# Changing a nanobody's loops against an Adhaeribacter chemoreceptor zinc-binding domain

The target is a chemoreceptor zinc-binding domain-containing protein from Adhaeribacter, possibly just one domain of it. The site is a largely helical surface mixing acidic, aromatic and basic side chains.

Target sequence: MEFLNHQLKLAVTKHFLFKSKVKSFVYGVDTPLEPILDHRQCNFGIWIKDFGFPLYGHIPAMQELGKVHEEIHDYATYLVNLKKANKDEEAITGLVGLEERADHIIRLLQVIQAKLTA

Starting nanobody (VHH): QVQLAETGGGLVQPGGARTLSCAASESLSLSFKLGWYRQAPGKPRELVAEIDGSGSTKYGDSLKGRFTISRDNAANTVNLQMNNLAPEDTALYYCNARDIRGIPPTNYWGQGTQVTVSS

The two are predicted to dock like this:
């Protein structure tokens, strides 16, 4: 695969790790989330800033990816706040929304990849 | 469905201070990010400040330190304290409530309150 495909594979992996840590926290695992909840400090957010926008910002899906990435961090913070407020069942019920946003990010990465291989 | 009403606008002298208040028509859950935006004539609307359900805040560029957002869940209000006002702060200030559970998030806006800093 080309260097560009490697970067997108790394982005998918970083995104999966983020999602997994949030789910673990919601299920009660003592997981430190604070740096990752800030979309600017998570590894995927850094990739978006340092590589995604400079290289692919002309692709509409990349601009949407930046927006949806911020949205999934806002949503993850909401789930964390529910957990901290002892609303465990609401946080668990809300995990489907985390999955929906994560799936949207994957679809956008696939669109970006398709534009690069065309 | 969520209605927002801004108060506290008006004419202010340079260097002055003012507090804007926004009342929500119903109790807002932890899923709401609350904020203040402003729009000067001929310019796009821009972020002034926002505050999430945890109390975490974000400010527009160069406004932190002069402007402070706070949220009072018991009173159903979000407030913006503005200090050391200058003519460039003249704008229509809007309250925003964003329900982050939506895909995309659902935005509710107030009518806006005018702040005018005399030159």
């Amino acid at each position: 695969m080309e260097f560009l495909n490697h970067q997108l594979k790394l982005a998918v992996t970083k995104h999966f790790l983020f999602k997994s840590k949030v789910k673990s926290f919601v299920y009660g695992v003592d997981t430190p989330l604070e740096p990752i909840l800030d979309h600017r400090q998570c590894n995927f957010g850094i990739w978006i800033k340092d590589f995604g926008f400079p290289l692919y910002g002309h692709i509409p899906a990349m601009q949407e990816l930046g927006k949806v990435h911020e949205e999934i961090h806002d949503y993850a913070t909401y789930l964390v706040n529910l957990k901290k407020a002892n609303k465990d069942e609401e946080a668990i019920t809300g995990l489907v929304g985390l999955e929906e946003r994560a799936d949207h990010i994957i679809r956008l990465l696939q669109v970006i990849q398709a534009k690069l291989t065309a | 469905q969520v209605q927002l009403a801004e108060t506290g606008g008006g004419l202010v002298q340079p260097g002055g201070a003012r507090t804007l208040s926004c009342a929500a028509s119903e109790s807002l859950s932890l899923s709401f990010k609350l904020g203040w935006y402003r729009q000067a004539p001929g310019k796009p609307r821009e972020l002034v400040a926002e505050i999430d359900g945890s109390g975490s805040t974000k400010y527009g560029d160069s406004l932190k330190g002069r402007f402070t957002i706070s949220r009072d869940n018991a009173a159903n209000t979000v407030n913006l304290q503005m200090n050391n006002l200058a003519p460039e702060d003249t704008a229509l200030y809007y309250c925003n409530a964003r329900d982050i559970r939506g895909i995309p998030p659902t935005n509710y806006w107030g009518q806006g309150t005018q702040v005018t800093v005399s030159s």

Numbering is sequential along each chain, with no antibody scheme. Nothing here is measured: every structure and every effect on binding comes from a model.

The binder's CDR1 and CDR3 start against a target helix carrying Glu71, Asp74, Tyr75, Tyr78, Asn81 and Leu82, and CDR3 also reaches the target's Arg101. Each mutant is built on, and compared with, the best design so far, the incumbent.

## Ser31Leu/Ile100Leu

Ser31 in CDR1 rests against the target's Tyr78. Ile100 in CDR3 touches target Asp74, Tyr75 and Tyr78, and its backbone hydrogen-bonds to target Arg101.

Were the binder to take on Ser31Leu/Ile100Leu, the predicted result would be a large loss of binding. No reliable complex emerges. Both changes alter the shape presented to the same tyrosine, so either could be responsible.

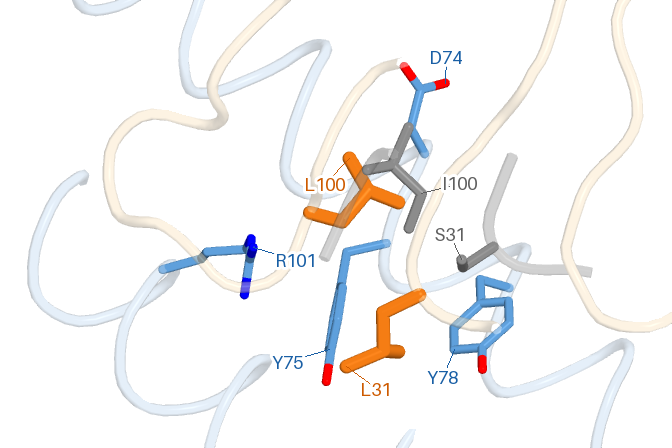
Ser31Leu/Ile100Leu beside target Asp74, Tyr75, Tyr78 and Arg101, with old side chains gray, new ones orange and target residues blue. These views use one predicted model apiece and draw its polar contacts as dashes; the text goes by what most predictions agree on, which may be fewer bonds.

## Lys33Ala/Ile103Gln

Lys33 in CDR1 forms a salt bridge with the target's Asp74, while Ile103 in CDR3 lies against the target's Arg101.

The Lys33Ala/Ile103Gln variant is expected to bind less strongly. Gln103 still meets that arginine, but Ala33 makes no lasting contact, and the binder's Leu30 leaves target Leu82. The missing salt bridge is a plausible cause, though the glutamine may share the blame.

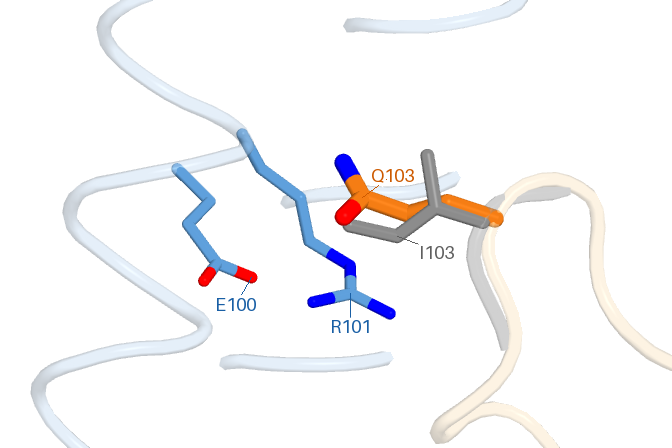
Ile103Gln near target Glu100 and Arg101.

## Ser54Asp/Ile103Pro

Ser54 in CDR2 only grazes the target's Asn81, and Ile103 leans on the target's Arg101.

The Ser54Asp/Ile103Pro form is predicted to grip the target far less tightly. The model cannot place it with confidence. Proline might distort CDR3, or aspartate might be unwelcome near an already acidic surface.

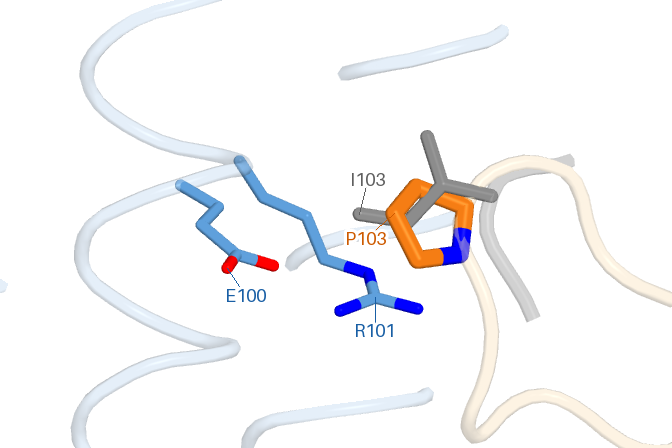
Ile103Pro near target Glu100 and Arg101.

## Lys33His/Ile100Arg

These changes replace the lysine paired with target Asp74 and the isoleucine that sits against target Asp74, Tyr75 and Tyr78.

With Lys33His/Ile100Arg, the predicted result is a large loss of binding, and no dependable pose is found. Histidine is shorter than lysine and mostly neutral, so it probably cannot sustain the salt bridge. Arginine may also be too long for the space beside the tyrosines.

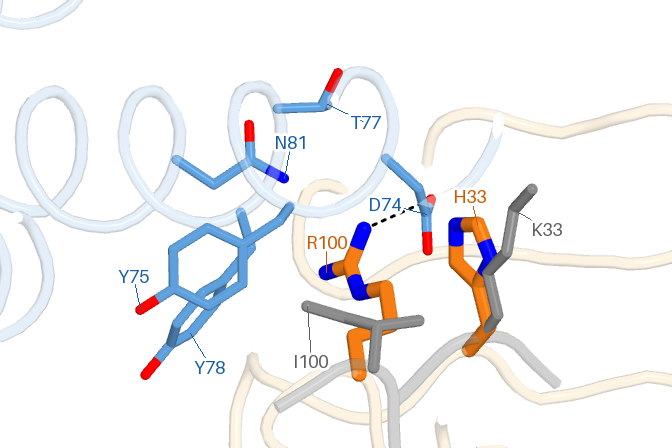
Lys33His/Ile100Arg with target Asp74, Tyr75, Thr77, Tyr78 and Asn81.

## Ile100Pro/Ile103Leu

Both isoleucines belong to CDR3. Ile100 faces the target's Asp74 and two tyrosines, and Ile103 faces the target's Arg101.

The Ile100Pro/Ile103Leu variant is computed to bind less strongly. Pro100 keeps Asp74 and the backbone hydrogen bond but loses both tyrosines, while Leu103 stays on the arginine. The binder's Leu30 also comes away from target Tyr78 and Leu82. Thinner packing around Tyr78 is a reasonable explanation.

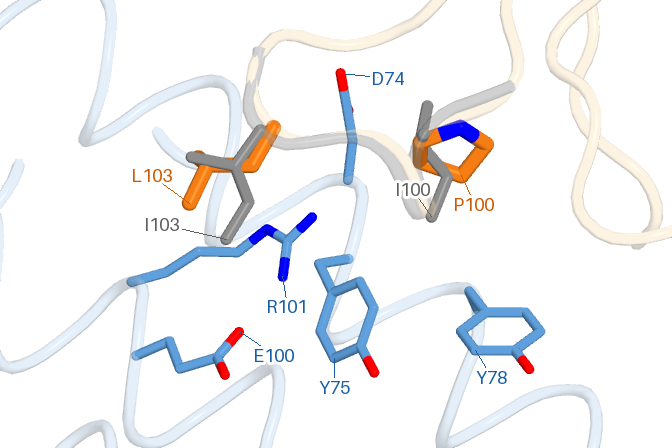
Ile100Pro/Ile103Leu with target Asp74, Tyr75, Tyr78, Glu100 and Arg101.

## Gly53Glu

Gly53 in CDR2 makes only glancing contact with the target's Asn81.

The Gly53Glu form is modelled as gripping far less tightly, with no convincing placement on the target. A light contact evidently need not mean spare room. Glycine may allow a close approach or a backbone turn that glutamate cannot, and the new charge could be repelled by target Asp74.

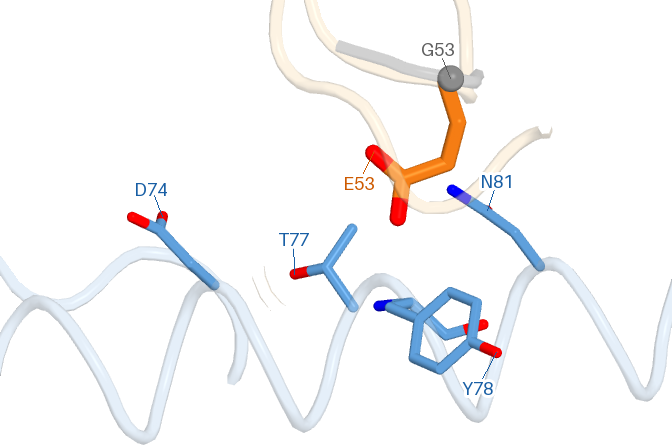
Gly53Glu laid onto the earlier design's pose, with target Asp74, Thr77, Tyr78 and Asn81.

## Pro105Gly

Pro105 in CDR3 sits against the target's Glu71.

Were the binder to take on Pro105Gly, a loss of binding would be expected. Gly105 has no consistent contact with the target. The ring probably supplies both a small packing surface and a restraint on the loop, and glycine offers neither.

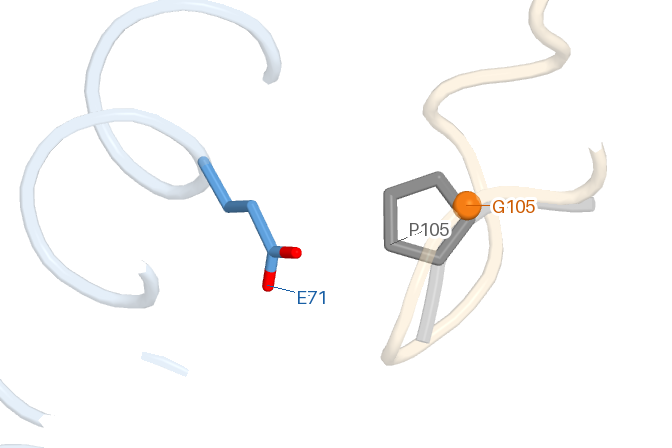
Pro105Gly beside target Glu71.

## Ile100Val

This change trims one carbon from the side chain touching target Asp74, Tyr75 and Tyr78.

The Ile100Val variant is predicted to bind more strongly, and it becomes the incumbent. Val100 gives up Tyr75 but keeps Asp74, Tyr78 and the backbone hydrogen bond to target Arg101. The contacts alone do not explain the gain. Perhaps the smaller side chain, still β-branched, settles more easily against the helix.

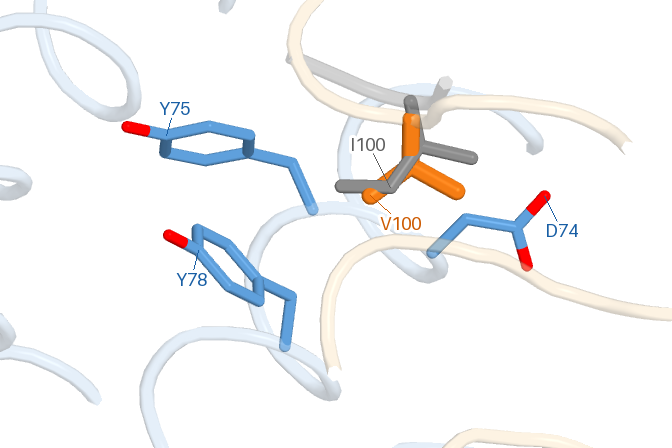
Ile100Val with target Asp74, Tyr75 and Tyr78.

## Ser31Gly/Gly102Arg

Ser31 touches the target's Tyr78, and Gly102 in CDR3 hydrogen-bonds through its backbone to the target's Arg101.

The Ser31Gly/Gly102Arg form is expected to grip about as tightly, so the incumbent stays. Gly31 merely brushes the tyrosine, and Arg102 preserves the hydrogen bond. A main-chain bond can survive a very different side chain, which probably explains the tolerance at 102.

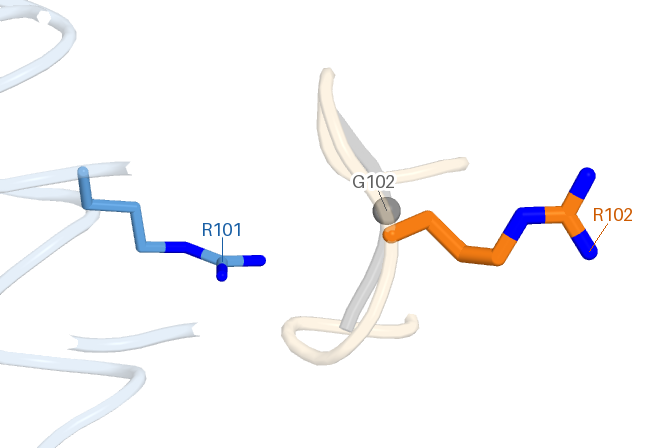
Gly102Arg beside target Arg101.

## Asp52Asn/Ser56Val

In CDR2, Asp52 skims the target's Thr77 and Asn81, and Ser56 has no regular partner.

With Asp52Asn/Ser56Val, the predicted result is an improvement in binding, and this mutant is the new incumbent. Asn52 hydrogen-bonds to the backbone of target Leu37, and Val56 nestles against target Leu37 and Asp38. Their neighbours join in: Ser54 touches Leu37 and hydrogen-bonds to Asn81, and the backbone of the binder's Thr57 bonds to target Arg40.

Asparagine sheds a negative charge and adds a hydrogen-bond donor, while valine offers nonpolar surface to a leucine. Together they seem to seat CDR2 on a second patch, though the credit cannot be divided.

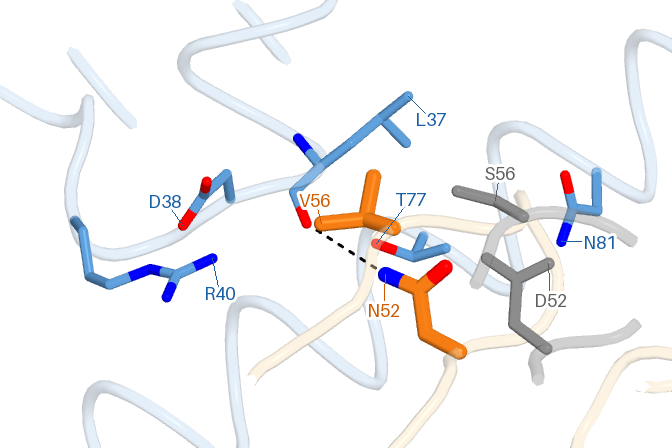
Asp52Asn/Ser56Val with target Leu37, Asp38, Arg40, Thr77 and Asn81.

## Val100Lys/Ile103Gln

Val100 contacts the target's Asp74 and Tyr78, and it and Ile103 both engage the target's Arg101.

The Val100Lys/Ile103Gln variant is computed to bind far less strongly, and no trustworthy complex forms. Gln103 was compatible with a pose earlier, which casts suspicion on the lysine. As with arginine, a long cation may not fit here, even with Asp74 nearby.

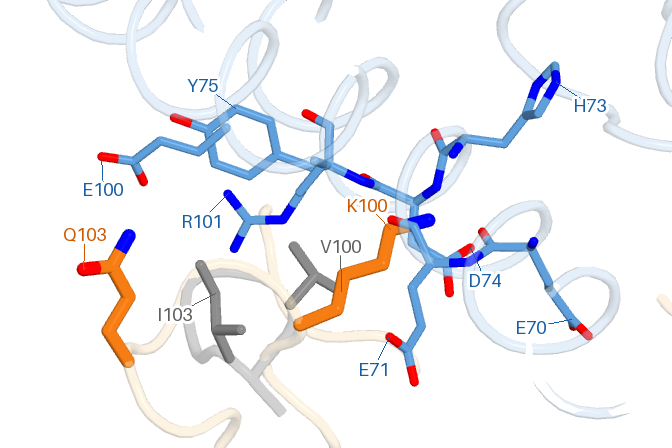
Val100Lys/Ile103Gln laid onto the earlier design's pose, with target residues including Glu71, Asp74, Tyr75 and Arg101.

## Gly53Asp/Ser54Asp

In the incumbent, Gly53's backbone and Ser54 both hydrogen-bond to the target's Asn81, and Ser54 also touches target Leu37.

The Gly53Asp/Ser54Asp form is predicted to grip far less tightly, and its position on the target is uncertain. Adjacent carboxylates are probably costly to bury in this close-fitting turn. That agrees with the earlier acidic changes here, although bulk at 53 could matter as much as charge.

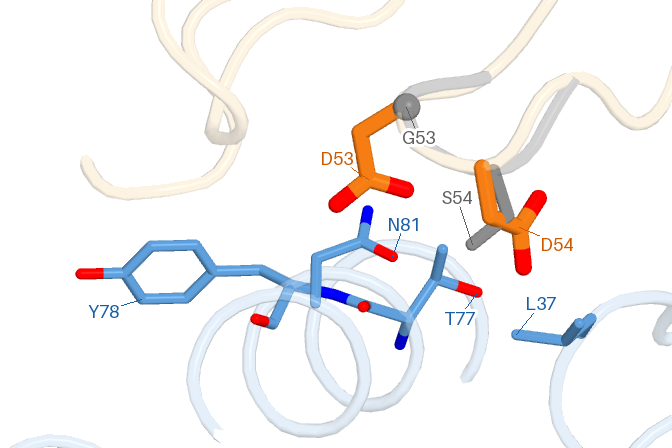
Gly53Asp/Ser54Asp laid onto the earlier design's pose, with target Leu37, Thr77, Tyr78 and Asn81.

## Ser31Arg

Ser31 still lies against the target's Tyr78.

Were the binder to take on Ser31Arg, the model would expect essentially no change in binding, so the incumbent stands. Arg31 keeps the tyrosine contact, while the binder's Leu30 loses target Leu82. Position 31 may be exposed enough for a flexible side chain to reach solvent without adding much.

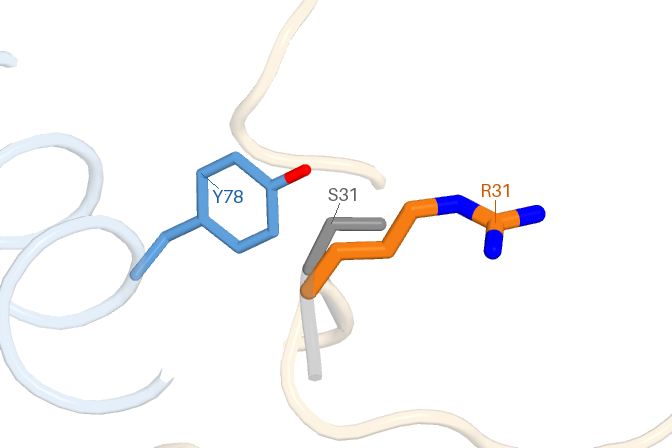
Ser31Arg beside target Tyr78.

## Arg101Trp/Ile103Val

The binder's Arg101 rests on target Tyr78, and its backbone hydrogen-bonds to the target's own Arg101, which Ile103 also touches.

The Arg101Trp/Ile103Val variant is predicted to bind far less strongly. No credible binding mode appears. A rigid indole may not fit where arginine can bend around the tyrosine, but the shorter side chain at 103 could contribute too.

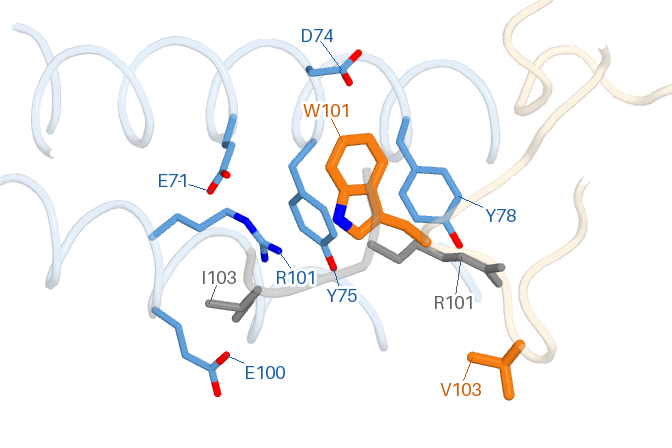
Arg101Trp/Ile103Val with target Glu71, Asp74, Tyr75, Tyr78, Glu100 and Arg101.

## Pro105Thr

Here a small polar side chain replaces the proline that meets the target's Glu71.

The Pro105Thr form is modelled as gripping less tightly. Thr105 still touches Glu71 and Ile103 picks up target Glu100, but Leu30 slips off target Leu82. Since threonine keeps the local contact and glycine does not, yet both fall short, proline's main value is probably in shaping the loop.

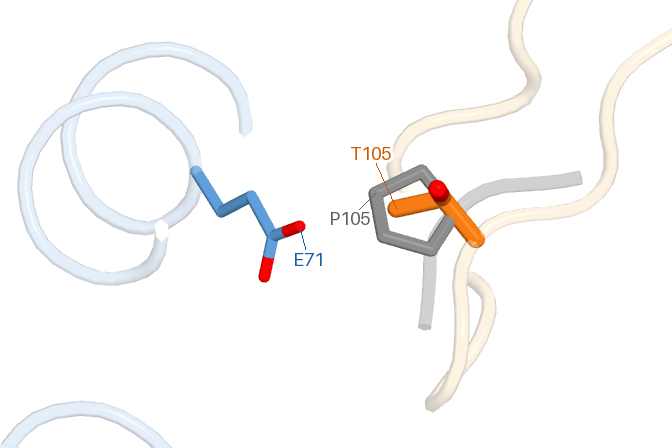
Pro105Thr beside target Glu71.

## Leu28Thr/Leu30Ile

In CDR1, Leu28 has no stable contact with the target, while Leu30 touches target Asn81 and Leu82.

With Leu28Thr/Leu30Ile, the predicted result is an improvement in binding, and this mutant takes over as incumbent. Ile30 keeps Leu82 and trades Asn81 for Tyr78, which plausibly suits a hydrophobic side chain better. Thr28 stays off the interface but might help indirectly, by removing exposed hydrophobic surface or adjusting the loop.

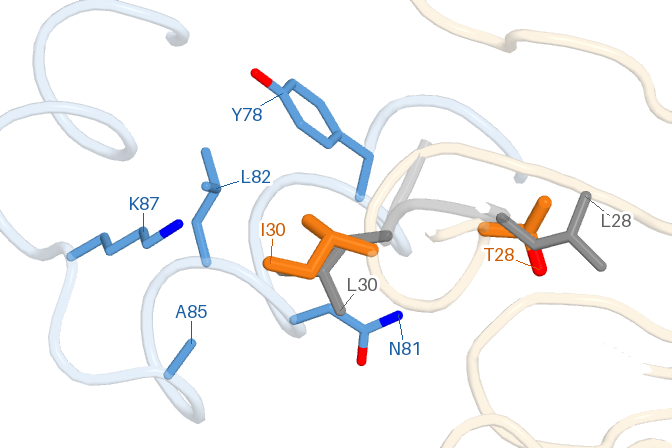
Leu28Thr/Leu30Ile with target Tyr78, Asn81, Leu82, Ala85 and Lys87.

## Ser31Leu/Asn52Asp

Ser31 contacts the target's Tyr78, and Asn52 hydrogen-bonds to the backbone of the target's Leu37.

The Ser31Leu/Asn52Asp variant is expected to bind far less strongly. Leu31 stays on Tyr78 and Ile30 gains target Asn81, but Asp52 only brushes target Leu37 and Thr77. Its hydrogen bond is gone, as is the one from Gly53 to Asn81.

A charged aspartate cannot donate to a backbone carbonyl as asparagine can, which may explain why CDR2 loosens. Still, both mutants carrying Leu31 fare badly in the model, so the leucine is not cleared.

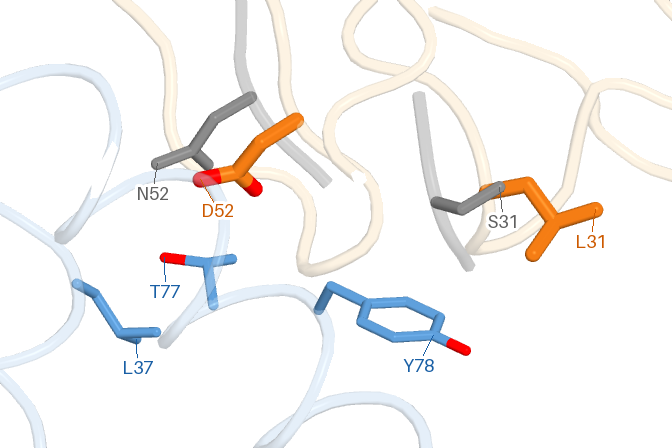
Ser31Leu/Asn52Asp with target Leu37, Thr77 and Tyr78.

## The resulting design

The best design overall is Leu28Thr/Leu30Ile/Asp52Asn/Ser56Val/Ile100Val. It is predicted to bind far better than the starting nanobody, and its interface is modelled with confidence.

Final sequence: QVQLAETGGGLVQPGGARTLSCAASESTSISFKLGWYRQAPGKPRELVAEINGSGVTKYGDSLKGRFTISRDNAANTVNLQMNNLAPEDTALYYCNARDVRGIPPTNYWGQGTQVTVSS

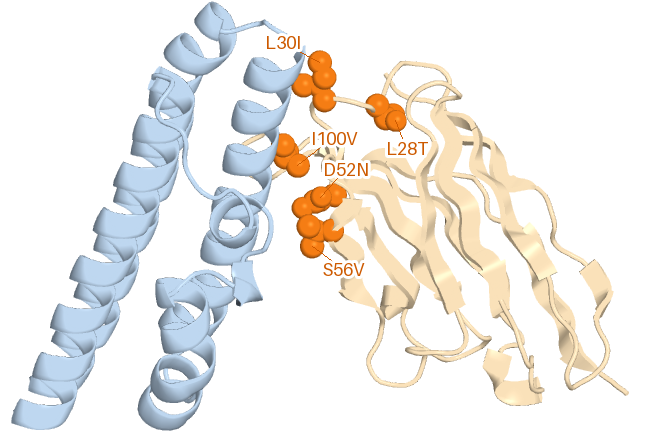
The final complex, with the target pale blue, the binder pale orange and side chains that differ from the start as orange spheres.

## What this target wants from a binder

The predictions favor compact hydrophobic side chains around the target's Tyr78: valine at binder position 100 and isoleucine at 30, the latter tried only with Thr28. The binder's Arg101 also rests on that tyrosine. In CDR3 they favor keeping Pro105, Ile103 and the backbone hydrogen bonds from positions 100 to 102 to the target's Arg101.

In CDR2, the favored arrangement is Asn52, Gly53, Ser54 and Val56, which gives neutral hydrogen bonding to the target's Leu37 backbone and Asn81, plus nonpolar contact with Leu37. Positive charge fits opposite the target's acids, where the binder's Lys33 pairs with Glu70 and Asp74, and its Lys58 with Glu70. The binder's Glu50 lies near that same glutamate, a possible repulsion left untested.

Positions 31 and 102 look fairly permissive, although leucine at 31 remains suspect. The predictions argue against acids at 52 to 54, long cations at 100, and replacing Lys33 or Pro105. Much of that evidence comes from paired changes, and the cleanest single-change warnings are Gly53Glu, Pro105Gly and Pro105Thr.